# Interface mutations in a nanobody designed against an acyl carrier protein

The starting design was a nanobody modelled against a largely helical, acidic face of a eukaryotic acyl carrier protein.

Target: MQAVRAAVLKRMRVGVTAPWVQAPVVTNASRLFSAEAHGTYLDKHVVTDRVLSVVKKMQKVDSAKVTPNAHFQNDLGLDSLDTVEVVMAFEEEFAIEIPDADADKITSCADAIEYIASQPRAK

Starting nanobody: QLQLVESGGGLVQAGGSMRLSCAASRNIRRYIMGWHRQAPGKQRELVAKIASRVAKYADSVKGRFTISRDNTKNTVYLQMNSLKVEDTAVYYCAAYGPLSEDYYWGQGTQVTVSS

Folding the sequences together gives this model.
């Protein structure tokens, strides 16, 4: 089985879970789970930088063409399956699930940035 | 750790049909699932892959093979119709993370198409 990249577990497999989020019933005594988390929104320029970074990692993508407004199909040449893979990569990067109805509307970097910046659970 | 187990292979006459199954040990929603094959003396090649409801096929199998998935059963299928002798190979189920960081293979199942 040549050229299989299956051995690339990034060392961050270690940090893949974030126990940050479970929000207990808050009593006054347990403000410690104030990081309970439901989050605060990520800064939009942070979301922008991370969205572009994810898109640049896609195998077919010319990094020089990746801009905040780039359309996945029209500008980056991604087909329908590639677009689904990109959205799945966003789910992994930001630790969210994107419902199919919302995922179908994400056709550009700009769409992704707006959607993810509106998600209070995005990390 | 995701484990993949293929089944359904065997001997079939040219022109026949066969369905392969791949059972996954965990939820497969977050993976791109695929089928690859390796004929004797050849490199392993992609046959089909699927993410969500969208599938893509090698040119050599378009119109004859159909990949599908059932996330509730954590199972991926390959329906192979109009089989040809050149489809003879070991067929492997594969799962990929979207950033290629999680990459898993099954053990393979032999498909032999006789003339």
């Amino acid at each position: 089985m040549q050229a299989v990249r299956a051995a690339v577990l990034k060392r961050m497999r270690v940090g893949v879970t974030a126990p940050w989020v479970q929000a207990p019933v808050v009593t006054n005594a347990s403000r410690l789970f104030s990081a309970e988390a439901h989050g605060t929104y990520l800064d939009k320029h942070v979301v922008t930088d991370r969205v572009l970074s994810v898109v640049k990692k896609m195998q077919k993508v010319d990094s020089a063409k990746v801009t905040p407004n780039a359309h996945f199909q029209n500008d980056l040449g991604l087909d329908s399956l590639d677009t689904v893979e990109v959205v799945m990569a966003f789910e992994e990067e930001f630790a969210i699930e994107i419902p199919d109805a919302d995922a179908d509307k994400i056709t550009s970097c700009a769409d992704a940035i707006e959607y993810i910046a509106s998600q209070p659970r995005a990390k | 750790q995701l484990q993949l187990v293929e089944s359904g292979g065997g001997l079939v006459q040219a022109g026949g049909s066969m369905r392969l199954s791949c059972a996954a040990s965990r939820n497969i929603r977050r993976y791109i699932m695929g089928w690859h094959r390796q004929a004797p003396g050849k490199q392993r090649e992609l046959v089909a892959k699927i993410a969500s409801r969208v599938a893509k096929y090698a040119d050599s199998v378009k119109g004859r093979f159909t990949i599908s998935r059932d996330n509730t059963k954590n199972t991926v299928y390959l329906q192979m119709n109009s089989l040809k002798v050149e489809d003879t190979a070991v067929y492997y189920c594969a799962a990929y993370g979207p950033l290629s960081e999680d990459y898993y293979w099954g053990q393979g199942t032999q498909v032999t198409v006789s003339s």

All structures and binding outcomes were computed, not measured. Numbering is sequential along each chain and follows no antibody convention.

The binder's Ile32, Ala51, Val54, Pro98 and Leu99 covered a hydrophobic patch formed by target Leu81, Val84, Met88 and Ala89. Around it, basic binder residues formed salt bridges with target carboxylates: Arg29 with Glu91, Lys49 with Glu85, Arg53 with Asp100 and Asp104, and Lys56 with Diff79-free geometry aside, Asp79. Each candidate was built from the running best, initially this design, and compared with it.

## 1. Lys49Trp

Lys49Trp ranked far lower and was discarded. In CDR2, the lysine had lain against target Leu81 and paired with Glu85, whereas the mutant could not be placed reliably on the target. A rigid, bulky indole probably fitted poorly where a slender, charged chain had been.

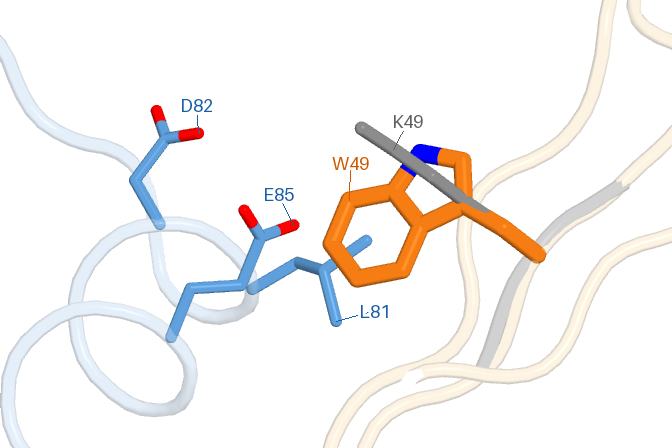
Lys49Trp overlaid on the earlier pose, with the old side chain gray, the new one orange, and target Leu81, Asp82 and Glu85 blue. Here and below, any dashes link polar atoms that lie close in one sampled model; the description keeps to bonds found in a majority of the models.

## 2. Leu99Val

Leu99Val produced a large predicted loss and was not kept. This CDR3 leucine had contacted target Lys57 and Ala89, and no dependable complex emerged with valine. Although also hydrophobic, valine is shorter and branches nearer the backbone, so it may have lacked the necessary reach.

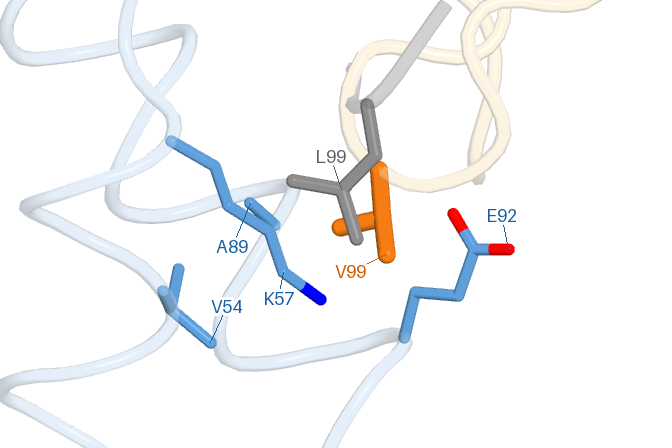
Leu99Val with target Val54, Lys57, Ala89 and Glu92.

## 3. Arg30Lys + Ser100Asp

Arg30Lys + Ser100Asp ranked higher and became the running best. Binder residue 30 still grazed target Met88 but no longer Glu92, while binder residue 100 exchanged a faint contact with target Gln59 for a potentially repulsive approach to Glu92. These local changes did not explain the gain. It may have come from adjustments elsewhere, as binder Tyr96 now rested against and hydrogen-bonded to target Glu85, and binder Leu99 reached Glu92.

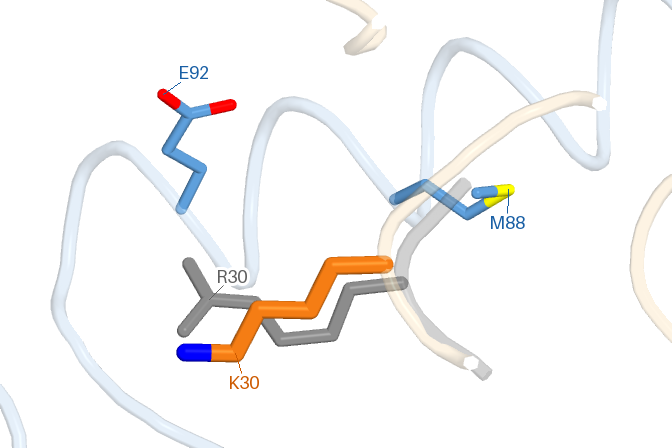
Arg30Lys with target Met88 and Glu92.

## 4. Arg29Leu

Arg29Leu was predicted to be strongly deleterious and was rejected. The CDR1 arginine had formed a salt bridge with target Glu91 and lain along Glu97. Leucine offers these acids no complementary charge, which plausibly explains why the candidate found no convincing binding mode.

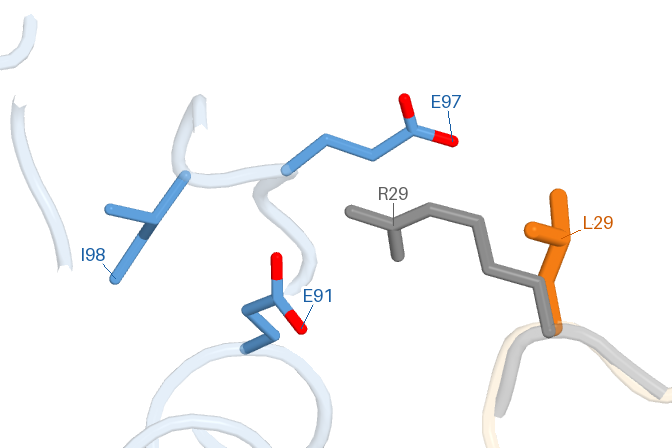
Arg29Leu overlaid on the earlier pose, with target Glu91, Glu97 and Ile98.

## 5. Ile32Leu

Ile32Leu gave a much poorer predicted binder, so isoleucine stayed. It had sat against target Glu85 and Met88, but the leucine met Arg11, Met12 and Val84 in a different docking arrangement. Since the two side chains are isomers, shape seemed to matter here more than hydrophobicity.

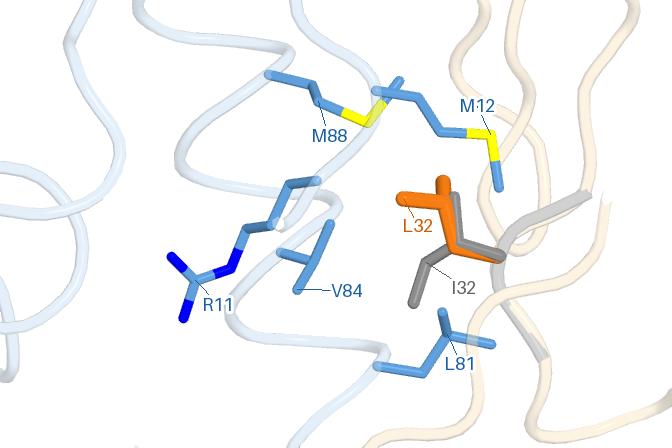
Ile32Leu, with the old binder overlaid on the new pose, beside target Arg11, Met12, Leu81, Val84 and Met88.

## 6. Lys56Arg + Pro98Ile

Lys56Arg + Pro98Ile ranked far below the running best and was dropped. The lysine had contacted target Asp79 and Leu81, close to the like-charged Lys60, and the proline had covered Met88 and Ala89. The mutant's placement was uncertain. Losing proline's constraint on CDR3 is a plausible cause, although neither mutation was tested alone.

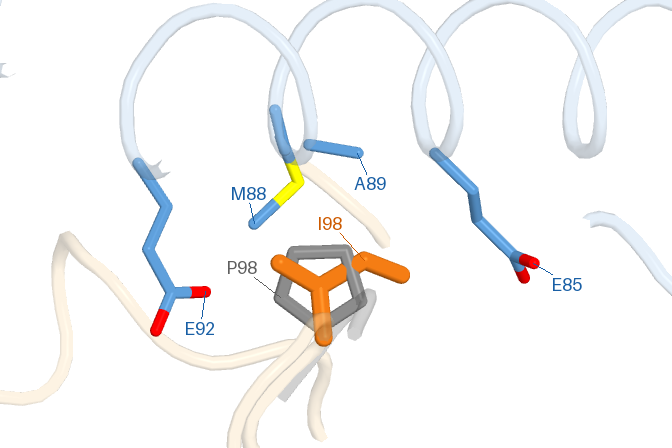
Pro98Ile with target Glu85, Met88, Ala89 and Glu92.

## 7. Lys30Leu + Val54Ser

Lys30Leu + Val54Ser was predicted to be very harmful and was set aside. No trustworthy complex was obtained. Binder Lys30 had only brushed target Met88, while binder Val54 had nestled against Ser80, Leu81 and Val84. A small, polar serine would cover that patch poorly, but the leucine may also have contributed.

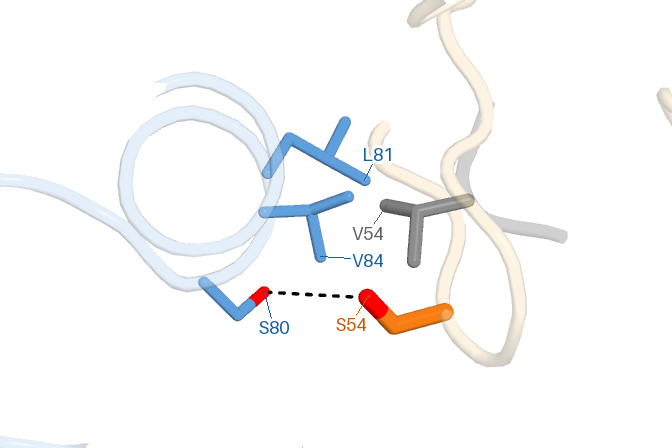
Val54Ser with target Ser80, Leu81 and Val84.

## 8. Arg29Val + Tyr96Thr

Arg29Val + Tyr96Thr brought a large predicted loss and was not retained. The binder docked differently, with its Val29 skimming target Leu81 and its Thr96 making no persistent contact. The shorter side chains presumably could not replace the links to target Glu91 and Glu85.

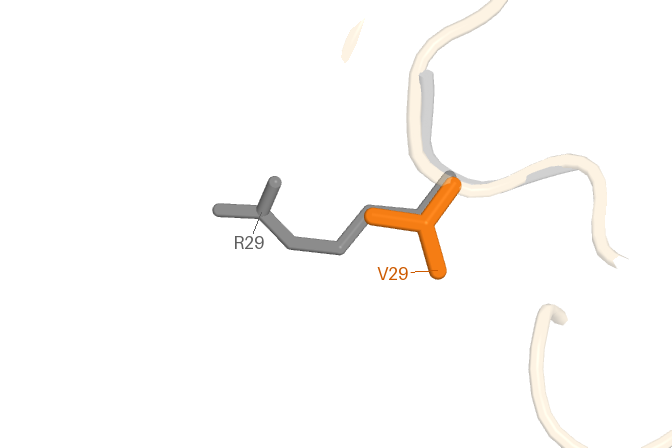
Arg29Val, with the old binder overlaid on the new pose and no target residue near enough to draw.

## 9. Ile32Val + Tyr96Arg

Ile32Val + Tyr96Arg was a better predicted binder and was carried forward. The valine kept contact with target Glu85 but not Met88, and the arginine replaced tyrosine's hydrogen bond to Glu85 with a salt bridge. Binder Leu99 left Glu92, reached Met58 and hydrogen-bonded to Glu85 through its backbone. Meanwhile, binder Lys49 lost its bridge to Glu85, and Lys56 its contact with Leu81. Together, the mutations may have given target Glu85 a better arrangement of partners.

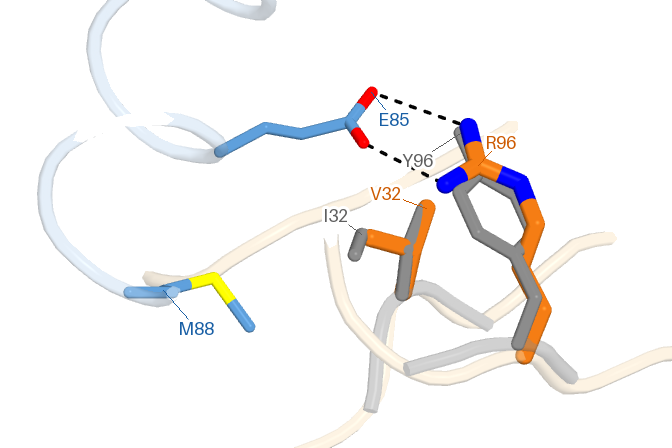
Ile32Val + Tyr96Arg with target Glu85 and Met88.

## 10. Ser52Arg

Ser52Arg was predicted to be beneficial and joined the running best. The CDR2 serine had scarcely reached target Val84 and Asp100. Arginine lay across target Val84 and Met88, formed salt bridges with Glu91 and Asp100, and hydrogen-bonded to the Ile98 backbone. Its aliphatic stem and charged tip apparently suited a hydrophobic surface bordered by acids. Binder Arg29 also gained a hydrogen bond to that backbone, and binder Pro98 met target Glu85.

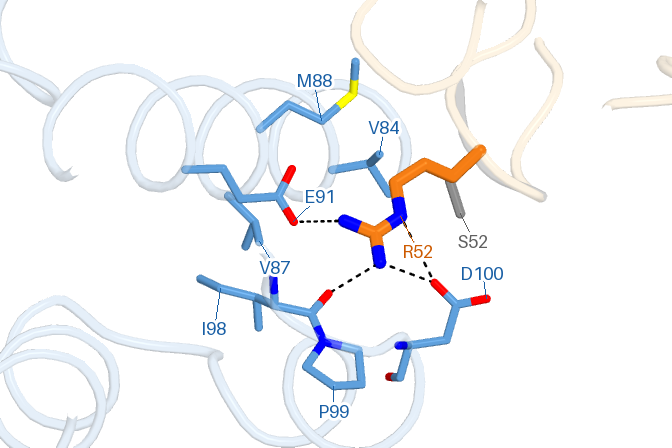
Ser52Arg with target Val84, Val87, Met88, Glu91, Ile98, Pro99 and Asp100.

## 11. Val32Trp + Lys56Arg

Val32Trp + Lys56Arg ranked much lower and was rejected. The tryptophan hydrogen-bonded to target Glu85, and the arginine added Asp82 and Leu81 to its contact with Asp79. However, binder Arg96 ceded its Glu85 salt bridge to Lys49, while binder Pro98 and Leu99 lost contact with Glu85 and Met58, respectively. Bulk at position 32 may have disturbed CDR3 enough to outweigh the new interactions, though its effect was not isolated.

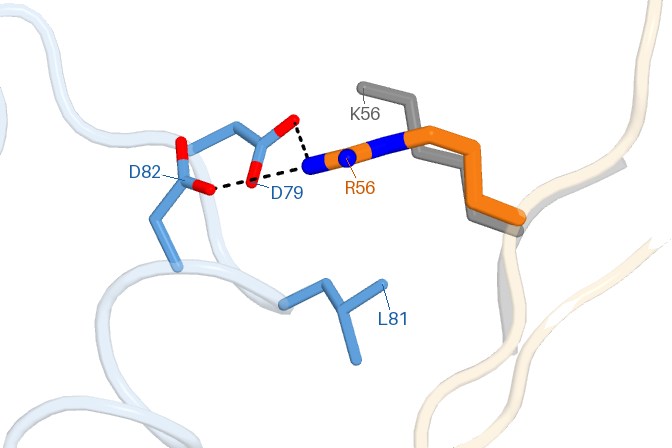
Lys56Arg with target Asp79, Leu81 and Asp82.

## 12. Leu99Arg

Leu99Arg was predicted to be neutral, and leucine was retained. Arginine gave up target Met58 and Glu85, kept Ala89, and formed salt bridges with Glu92 and Glu93. New charge pairs seemingly offset the lost contacts. Taken with the valine result, this suggested that reach mattered more here than a strictly nonpolar side chain.

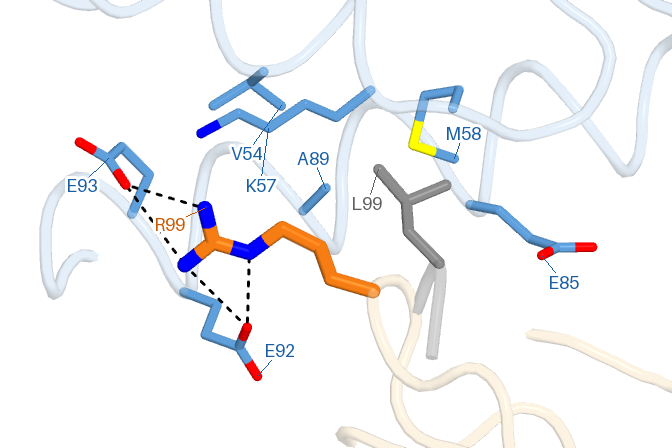
Leu99Arg with target Val54, Lys57, Met58, Glu85, Ala89, Glu92 and Glu93.

## 13. Glu101Gly + Asp102Thr

Glu101Gly + Asp102Thr ranked about level with the running best, which was unchanged. Glycine removed a hydrogen bond to target Gln59, and binder residue 102 had no stable contact in either form. These CDR3 acids therefore appeared to contribute little overall.

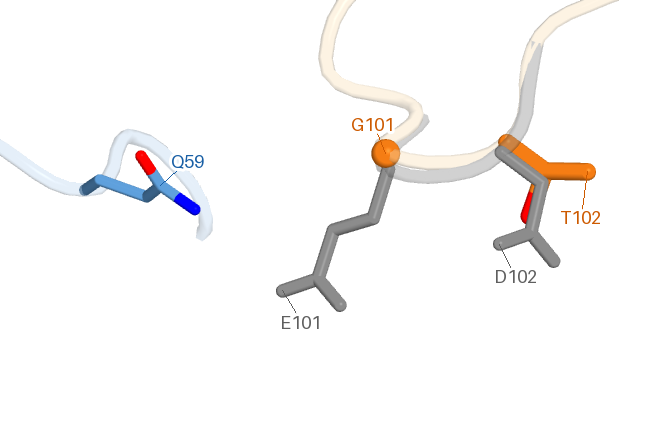
Glu101Gly + Asp102Thr with target Gln59.

## 14. Ile50Pro

Ile50Pro was predicted to be highly deleterious and was discarded. The isoleucine had made only glancing contact with target Leu81, too little to explain why the mutant lacked a reliable placement. Proline restricts the backbone and removes an amide hydrogen, so it may have distorted the strand leading into the CDR2 loop.

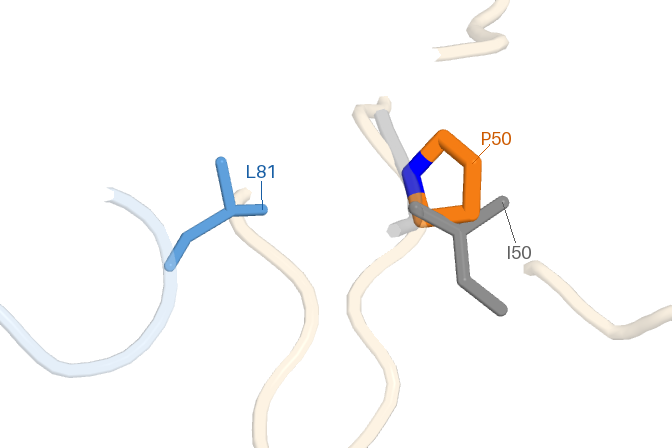
Ile50Pro overlaid on the earlier pose, with target Leu81.

## 15. Ile50Trp + Ala51Tyr

Ile50Trp + Ala51Tyr made a far poorer predicted binder and was dropped. The tryptophan had no lasting target contact, and the tyrosine met target Leu81 and Glu85 where alanine had met Val84. Binder Val32 lost target Glu85, binder Val54 lost Ser80, and binder Arg29 lost its hydrogen bond to Ile98. The added bulk probably prevented a close fit.

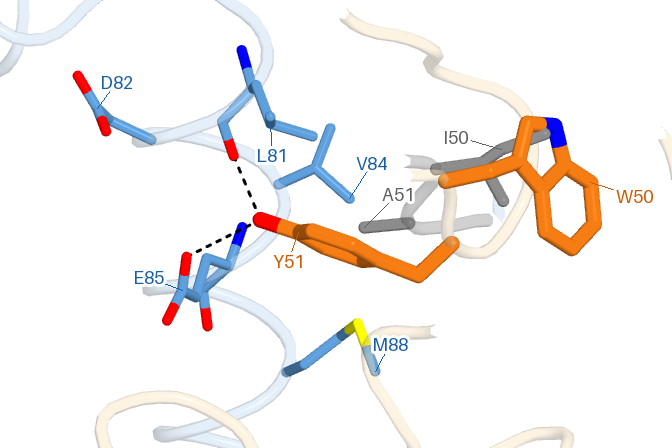
Ile50Trp + Ala51Tyr with target Leu81, Asp82, Val84, Glu85 and Met88.

## 16. Arg29Trp + Pro98Tyr

With Arg29Trp + Pro98Tyr, the predicted loss was large, and neither mutation was kept. The tryptophan merely grazed target Met88, abandoning Glu91, Glu97 and Ile98. The tyrosine retained target Met88 and Ala89 but traded Glu85 for Glu92. Disruption appeared to spread, since binder Arg52 lost its bonds to target Ile98 and Asp100, and the binder's Leu99 backbone released Glu85.

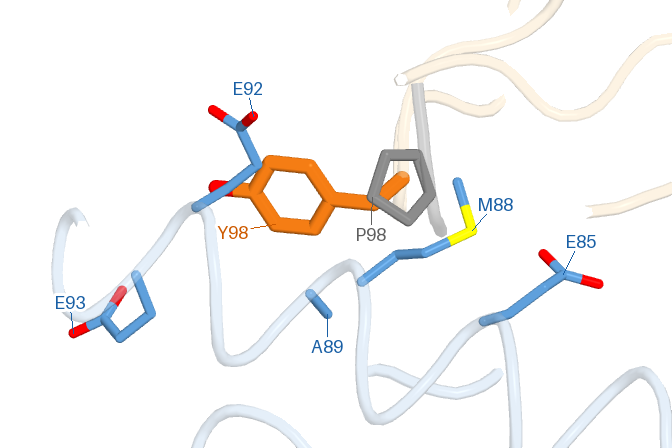
Pro98Tyr with target Glu85, Met88, Ala89, Glu92 and Glu93.

## 17. Arg29Asn + Arg96Asn

Arg29Asn + Arg96Asn ranked lower and was not adopted. Salt bridges to target Glu91 and Glu85 gave way to marginal contacts with Met88 and Glu85. Binder Lys49 paired with Glu85 again, but binder Asp100 now lay near that same acid. Short, neutral amides seemed to be inadequate substitutes for long, positive side chains.

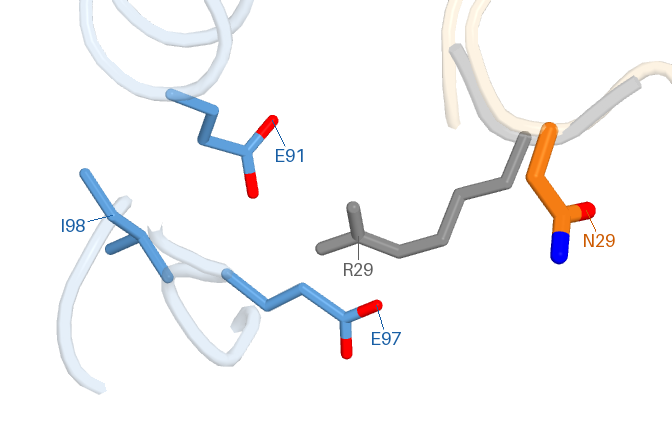
Arg29Asn with target Glu91, Glu97 and Ile98.

## The final design and what the predictions favor

Candidate 10 was the overall best. It carried Arg30Lys + Ile32Val + Ser52Arg + Tyr96Arg + Ser100Asp, ranked far higher than the start and had a confidently predicted interface.

Final nanobody: QLQLVESGGGLVQAGGSMRLSCAASRNIRKYVMGWHRQAPGKQRELVAKIARRVAKYADSVKGRFTISRDNTKNTVYLQMNSLKVEDTAVYYCAARGPLDEDYYWGQGTQVTVSS

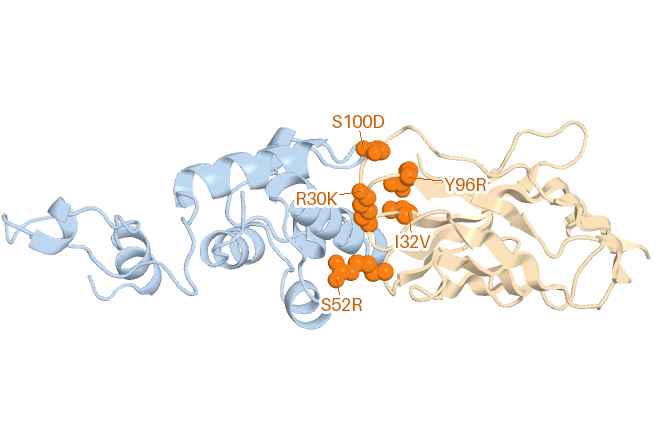
The final complex, with the target pale blue, the binder pale orange and side chains that differ from the start as orange spheres.

The predictions favored compact hydrophobic residues over the target's Leu81, Val84, Met88 and Ala89, surrounded by long, basic side chains. On the binder, this meant Ala51, Val54 and Pro98 at the centre, with arginines at 29, 52, 53 and 96 reaching target Glu91, Asp100, Asp104 and Glu85. Single mutations supported Arg29 and Arg52 most directly. A small, beta-branched residue was favored at binder position 32, a longer one such as leucine or arginine at 99, and lysine remained the choice at 49 and 56. Positions 101 and 102 tolerated change.

The predictions disfavored tryptophan at binder position 49, proline at 50, leucine at 32, valine at 99 and loss of charge at 29. On the weaker evidence of paired mutations, they also argued against aromatic bulk at 32, 50, 51 or 98, serine at 54 and arginine at 56.